The target is a predicted phosphoribosyltransferase from the Terrabacteria group.

Target sequence: MRFRDRREAGQRLAEALRDLEPEARAGQVVVLGIPRGGVVVAYEVARALEAPLDVVLAHKLGAPGNPELAIGAVAEDGTLWIDPLAVAELEIPPAYIEEETRRQQEELRRRAVRFRGLRPPVPVEGRTVVVVDDGIATGATMRVSLRSLRHRGAKRRIAAAPVAPPEMLPRVEAEADTVVVLYTPALFWAVGAFYEQFEQVSDEEVIALLEEAMAWGARS

Starting minibinder sequence: GVYRLTGNFFGDGSDDDDYDSSNDFALPLKGTFDTDTHKLKLKPDSDDEKAVRLFNPVVQKLILNRLKRVFAQSKDDDQLIEFDGFSLRAVRIA

Every structure and outcome here reflects a computational prediction of the interface, not a laboratory measurement.

## Round 1: N65R

N65, in the binder's second helix, rests against target E89. With N65R, the binder is predicted to hold the target about as firmly as the starting design does, so that design remains the parent, the one on which the next mutation is made. The arginine adds a salt bridge to E89 and a hydrogen bond to its backbone. Binder R66 and R69 already pair with this glutamate, so another positive charge may have little to add.

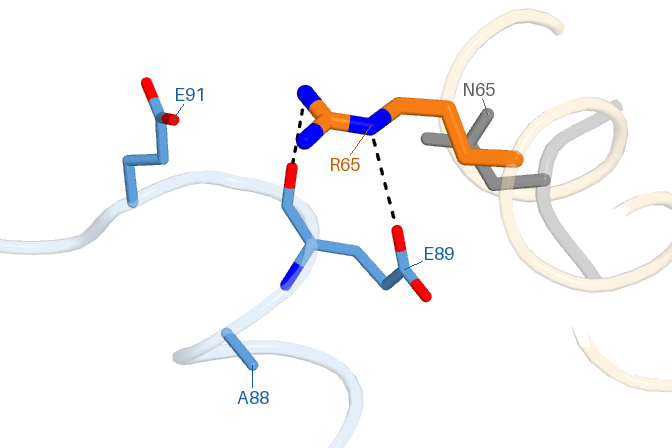
N65R near target A88, E89 and E91, with the old side chain in gray, the new one in orange and target residues in blue. In every panel, a dashed line is a polar contact in that particular model; some don't hold up in repeat predictions, and the text doesn't count them.

## Round 2: L54A

L54, in the binder's first helix, lies against target E68. When it comes to L54A, predicted binding gets much better, and this variant becomes the parent. The alanine still touches E68, and its backbone now hydrogen-bonds to target N66. Binder D12 gains a backbone hydrogen bond with E68, and binder N56 bonds to the backbone of target G65. The smaller side chain probably lets the binder settle closer to this target loop.

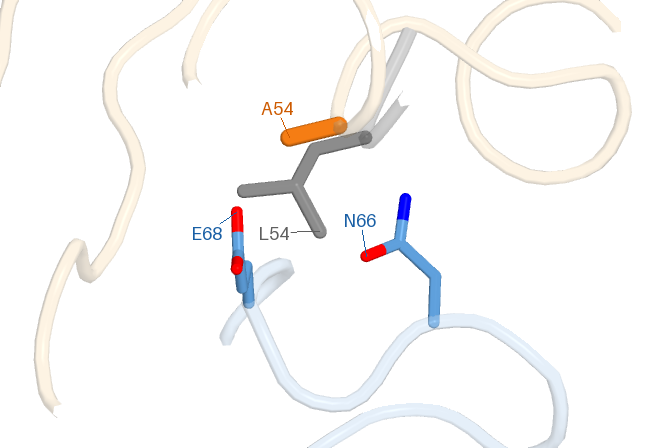
L54A beside target N66 and E68.

## Round 3: R66D

In the second helix, binder R66 forms salt bridges with target D83 and E89 and leans on L85. For the R66D variant, binding is expected to deteriorate sharply, and the parent is kept. The aspartate only grazes L85, and the hydrogen bonds gained in round 2 disappear. A negative charge facing acidic residues likely turns attraction into repulsion and disturbs the fit farther away.

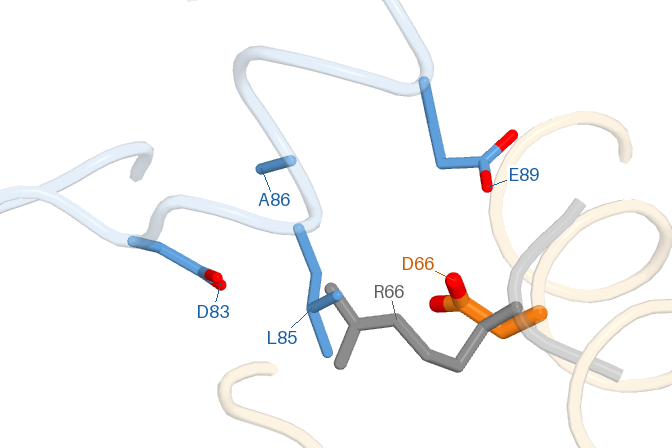
R66D with target D83, L85, A86 and E89.

## Round 4: D84Y

Binder D84, in a loop, forms a salt bridge with target R143, touches W81 and hydrogen-bonds through its backbone to R171, although it also lies near the target's acidic D83. With D84Y, the modelled binder holds the target less firmly, so the mutation is dropped. The tyrosine contacts target D83 and A86 and hydrogen-bonds to E89 and the backbone of L85 and A86. These contacts apparently fail to make up for the lost pairing with R143.

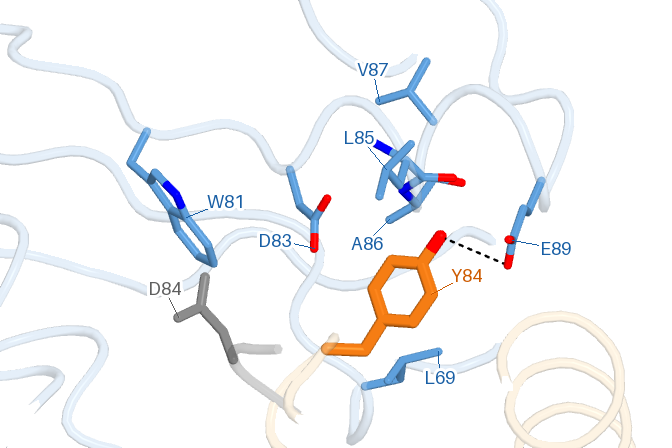
D84Y among target W81, D83, L85, A86 and E89.

## Round 5: A26Y

A26, in the binder's second strand, touches target F188 and shares a backbone hydrogen bond with W189. As for A26Y, predicted binding stays about where it was, and the parent stands. The tyrosine keeps those interactions, adds contact with target W189 and A137, and hydrogen-bonds to the A137 backbone. Binder F10, however, loses touch with target T138 and E167, so gains and losses may cancel.

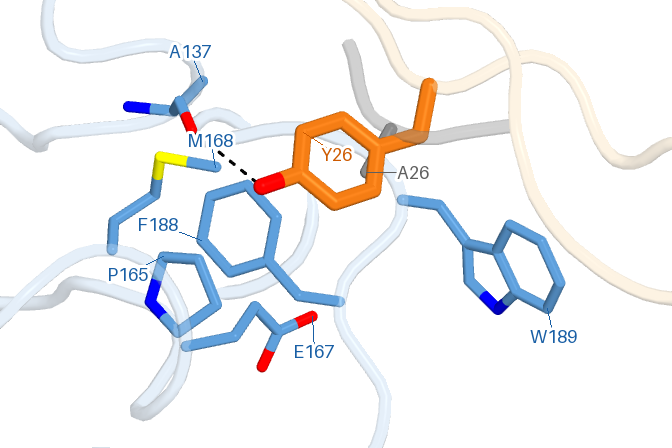
A26Y near target A137, E167, F188 and W189.

## Round 6: D18E

The binder's loop residue D18 makes a salt bridge with target R36. For the D18E variant, computed binding is essentially unchanged, and D18 is retained. The longer side chain pairs with target R111 and R114 instead, but also approaches the acidic E107 and D203. Exchanging one charged neighborhood for another seems to bring no net benefit.

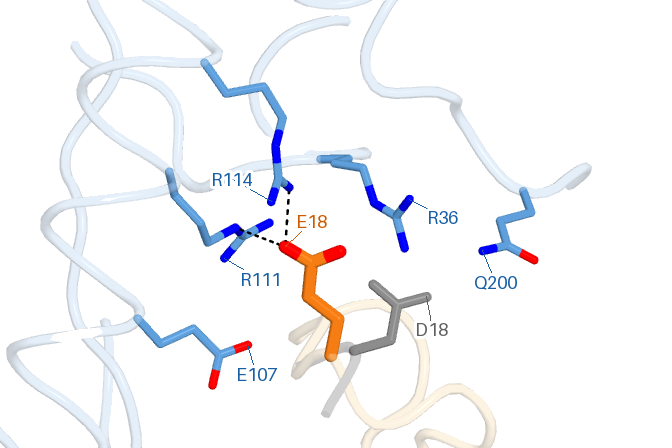
D18E with target R36, E107, R111 and R114.

## Round 7: N56Y

From a loop before the second helix, binder N56 hydrogen-bonds to target N66 and the backbone of G65. With N56Y, the binder is predicted to grip the target less firmly, and the parent stays. The tyrosine touches N66 but makes neither bond, and binder V58 and K61 lose contacts too. A compact amide probably fits the target loop in a way that a large ring cannot.

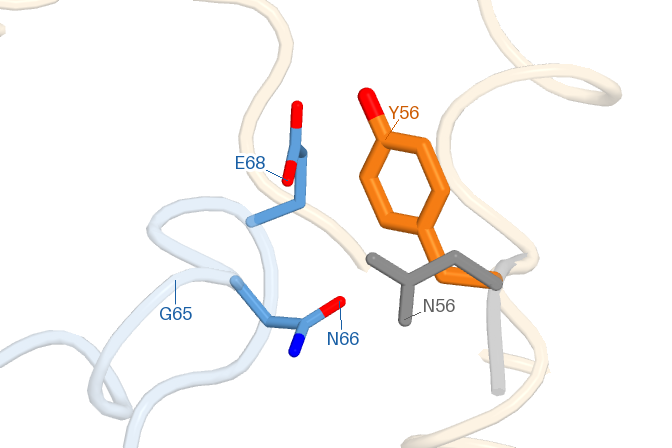
N56Y beside target G65, N66 and E68.

## Round 8: N65Y

In the current parent, binder N65 touches target E89 and hydrogen-bonds to its backbone. When it comes to N65Y, modelled binding gets much worse, so N65 remains. The ring still meets E89, but the hydrogen bond is gone, as are those gained in round 2. Since arginine was tolerated in the starting design, the trouble is more likely the rigid ring and the missing bond than size alone.

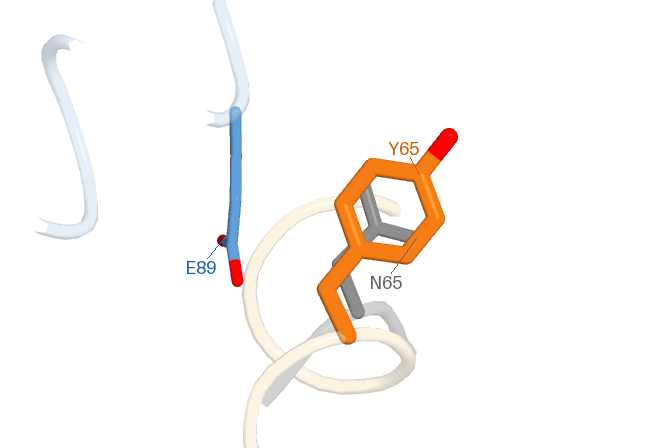
N65Y next to target E89.

## Round 9: D20N

Binder D20, a loop residue, forms a salt bridge with target R36. For the D20N variant, binding is expected to persist much as before, and the parent is unchanged. The neutral amide only brushes target P35, R36, G37 and Q200, while binder F9 picks up target L69 and binder Y19 meets target E107. Either the salt bridge contributes little or these new contacts offset its loss.

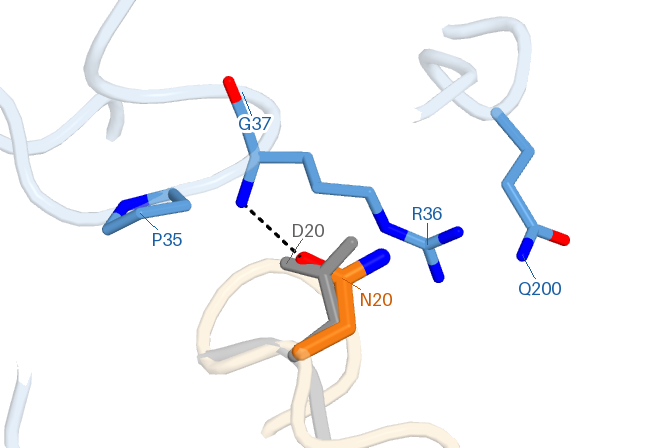
D20N near target P35, R36, G37 and Q200.

## Round 10: D12A

Binder D12 sits in a loop against target K60 and E68, sharing a backbone hydrogen bond with the latter. With D12A, the binder holds the target more firmly in the prediction, and the mutation joins L54A in the parent. Alanine preserves the same contacts, while binder F9, F10 and F25 gain contact with target L69, P165 and E68, respectively. The backbone bond needs no carboxylate, and removing bulk and negative charge beside E68 may let neighboring residues fit more closely.

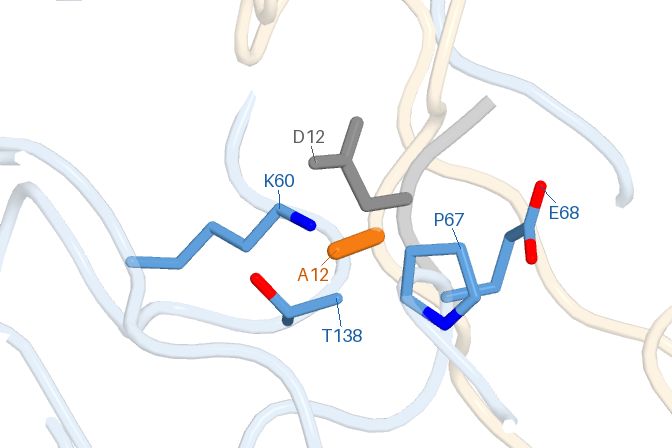
D12A with target K60, P67, E68 and T138.

## Round 11: F86L

F86, in the binder's fifth strand, rests on target L69 and hydrogen-bonds through its backbone to R171. In the case of F86L, predicted binding gets worse, and the phenylalanine is kept. The leucine makes no consistent contact with the target. Although still hydrophobic, it probably lacks the reach and broad surface that the ring offers L69.

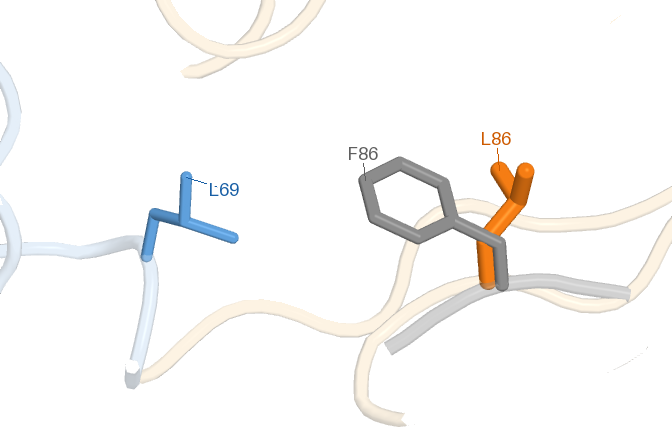
F86L near target L69.

## Round 12: S21E

The binder's loop residue S21 hydrogen-bonds to target D133. For the S21E variant, binding is predicted to deteriorate, so the parent carries on. The glutamate finds a hydrogen bond to target T141 but brings its negative charge close to D133, and binder Y19 loses contact with T141. Replacing a small hydrogen-bond donor with a larger, repelling group is the likely cost.

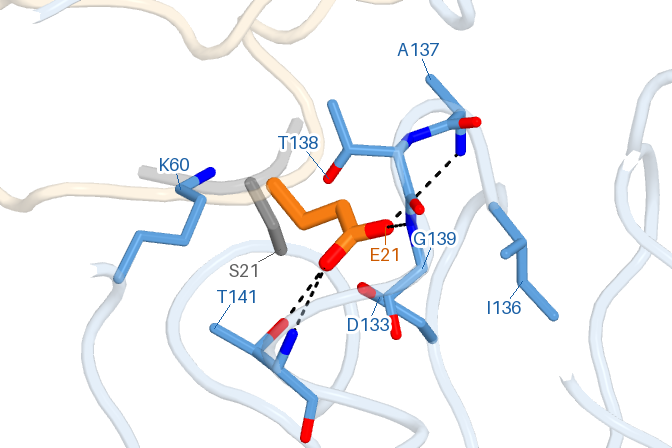
S21E among target K60, D133, T138 and T141.

## Round 13: D84M

Binder D84 still touches target W81 and pairs with R143, close to the target's D83. With D84M, the computed hold on the target is far weaker, and the aspartate stays. The methionine lies against target L69, A86 and L90, while binder A54 and N56 lose hydrogen bonds to target N66 and G65, respectively. Both methionine and tyrosine give up the R143 salt bridge, which suggests that it outweighs any repulsion from D83.

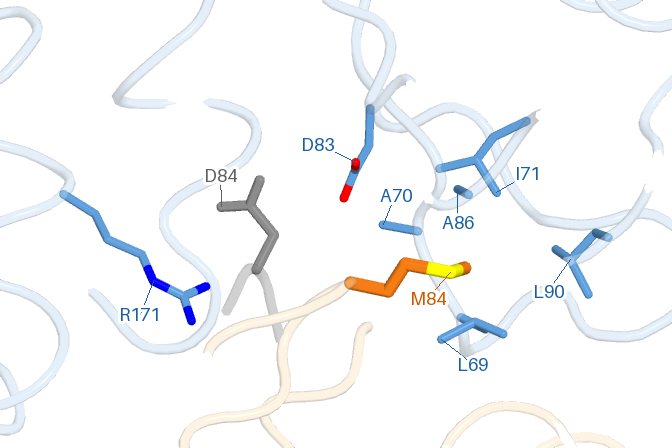
D84M with target L69, D83, A86 and L90.

## Round 14: S14R

Binder S14, in the same loop as A12, touches target E68. When it comes to S14R, predicted binding gets better, and the parent now carries D12A/S14R/L54A. The arginine lies along target P67 and forms a salt bridge with E68, a charge match that plausibly explains the gain. Nearby contacts also shift: binder D15 replaces D18 as a partner of target R36, and binder Y19 hydrogen-bonds to the backbone of target G62.

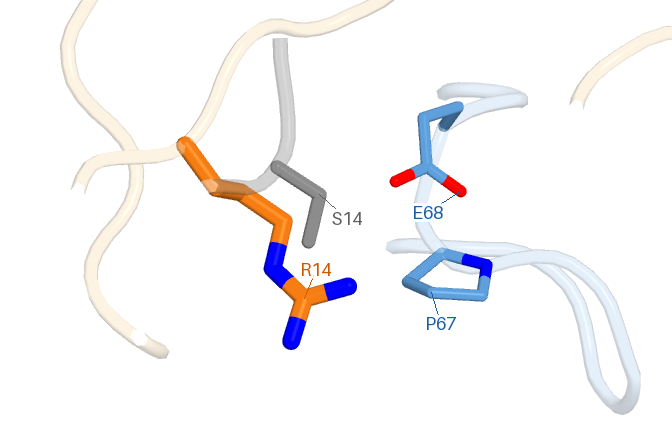
S14R beside target P67 and E68.

## Round 15: A12N

Binder A12 contacts target K60 and E68 and maintains the backbone hydrogen bond with E68. For the A12N variant, modelled binding deteriorates greatly, and the alanine is retained. The asparagine adds hydrogen bonds to K60 and the E68 backbone, but binder R14 loses its salt bridge with E68 and binder F9 loses target L69. Like aspartate, asparagine may crowd a spot where a smaller residue lets its neighbors engage.

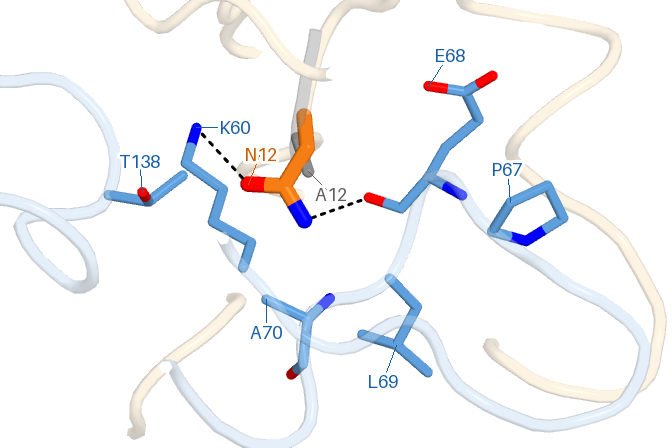
A12N among target K60, P67, E68 and L69.

## The final design and what the target favors

The best design of the series is D12A/S14R/L54A. It is predicted to bind far better than the starting design, and its interface is modelled with confidence.

Final sequence: GVYRLTGNFFGAGRDDDDYDSSNDFALPLKGTFDTDTHKLKLKPDSDDEKAVRAFNPVVQKLILNRLKRVFAQSKDDDQLIEFDGFSLRAVRIA

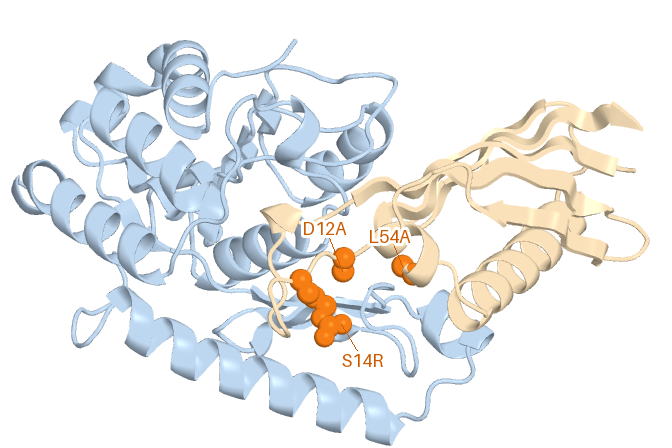
The whole final complex, with the target in pale blue, the binder in pale orange and the side chains that differ from the start as orange spheres.

The predictions favor a close fit to the target segment from G65 to L69. On the binder, this means small alanines at 12 and 54, whose backbones hydrogen-bond to that segment, an asparagine at 56, an arginine at 14 to pair with target E68, and a phenylalanine at 86 to reach target L69.

Around this segment, they favor matched polar groups: a positive side chain at binder position 66 facing target E89, a negative one at 84 facing target R143, and a small hydrogen-bond donor at 21 facing target D133. Binder position 65 accepts asparagine or arginine, while 18, 20 and 26 tolerate the substitutions tried without benefiting from them.

The predictions argue against acidic residues at binder positions 21 and 66, tyrosine at 56 or 65, large uncharged residues at 84, leucine at 86 and extra bulk at 12 or 54. A mutation that adds local contacts can still weaken predicted binding, especially when it loosens the fit to the target's G65 to L69 segment.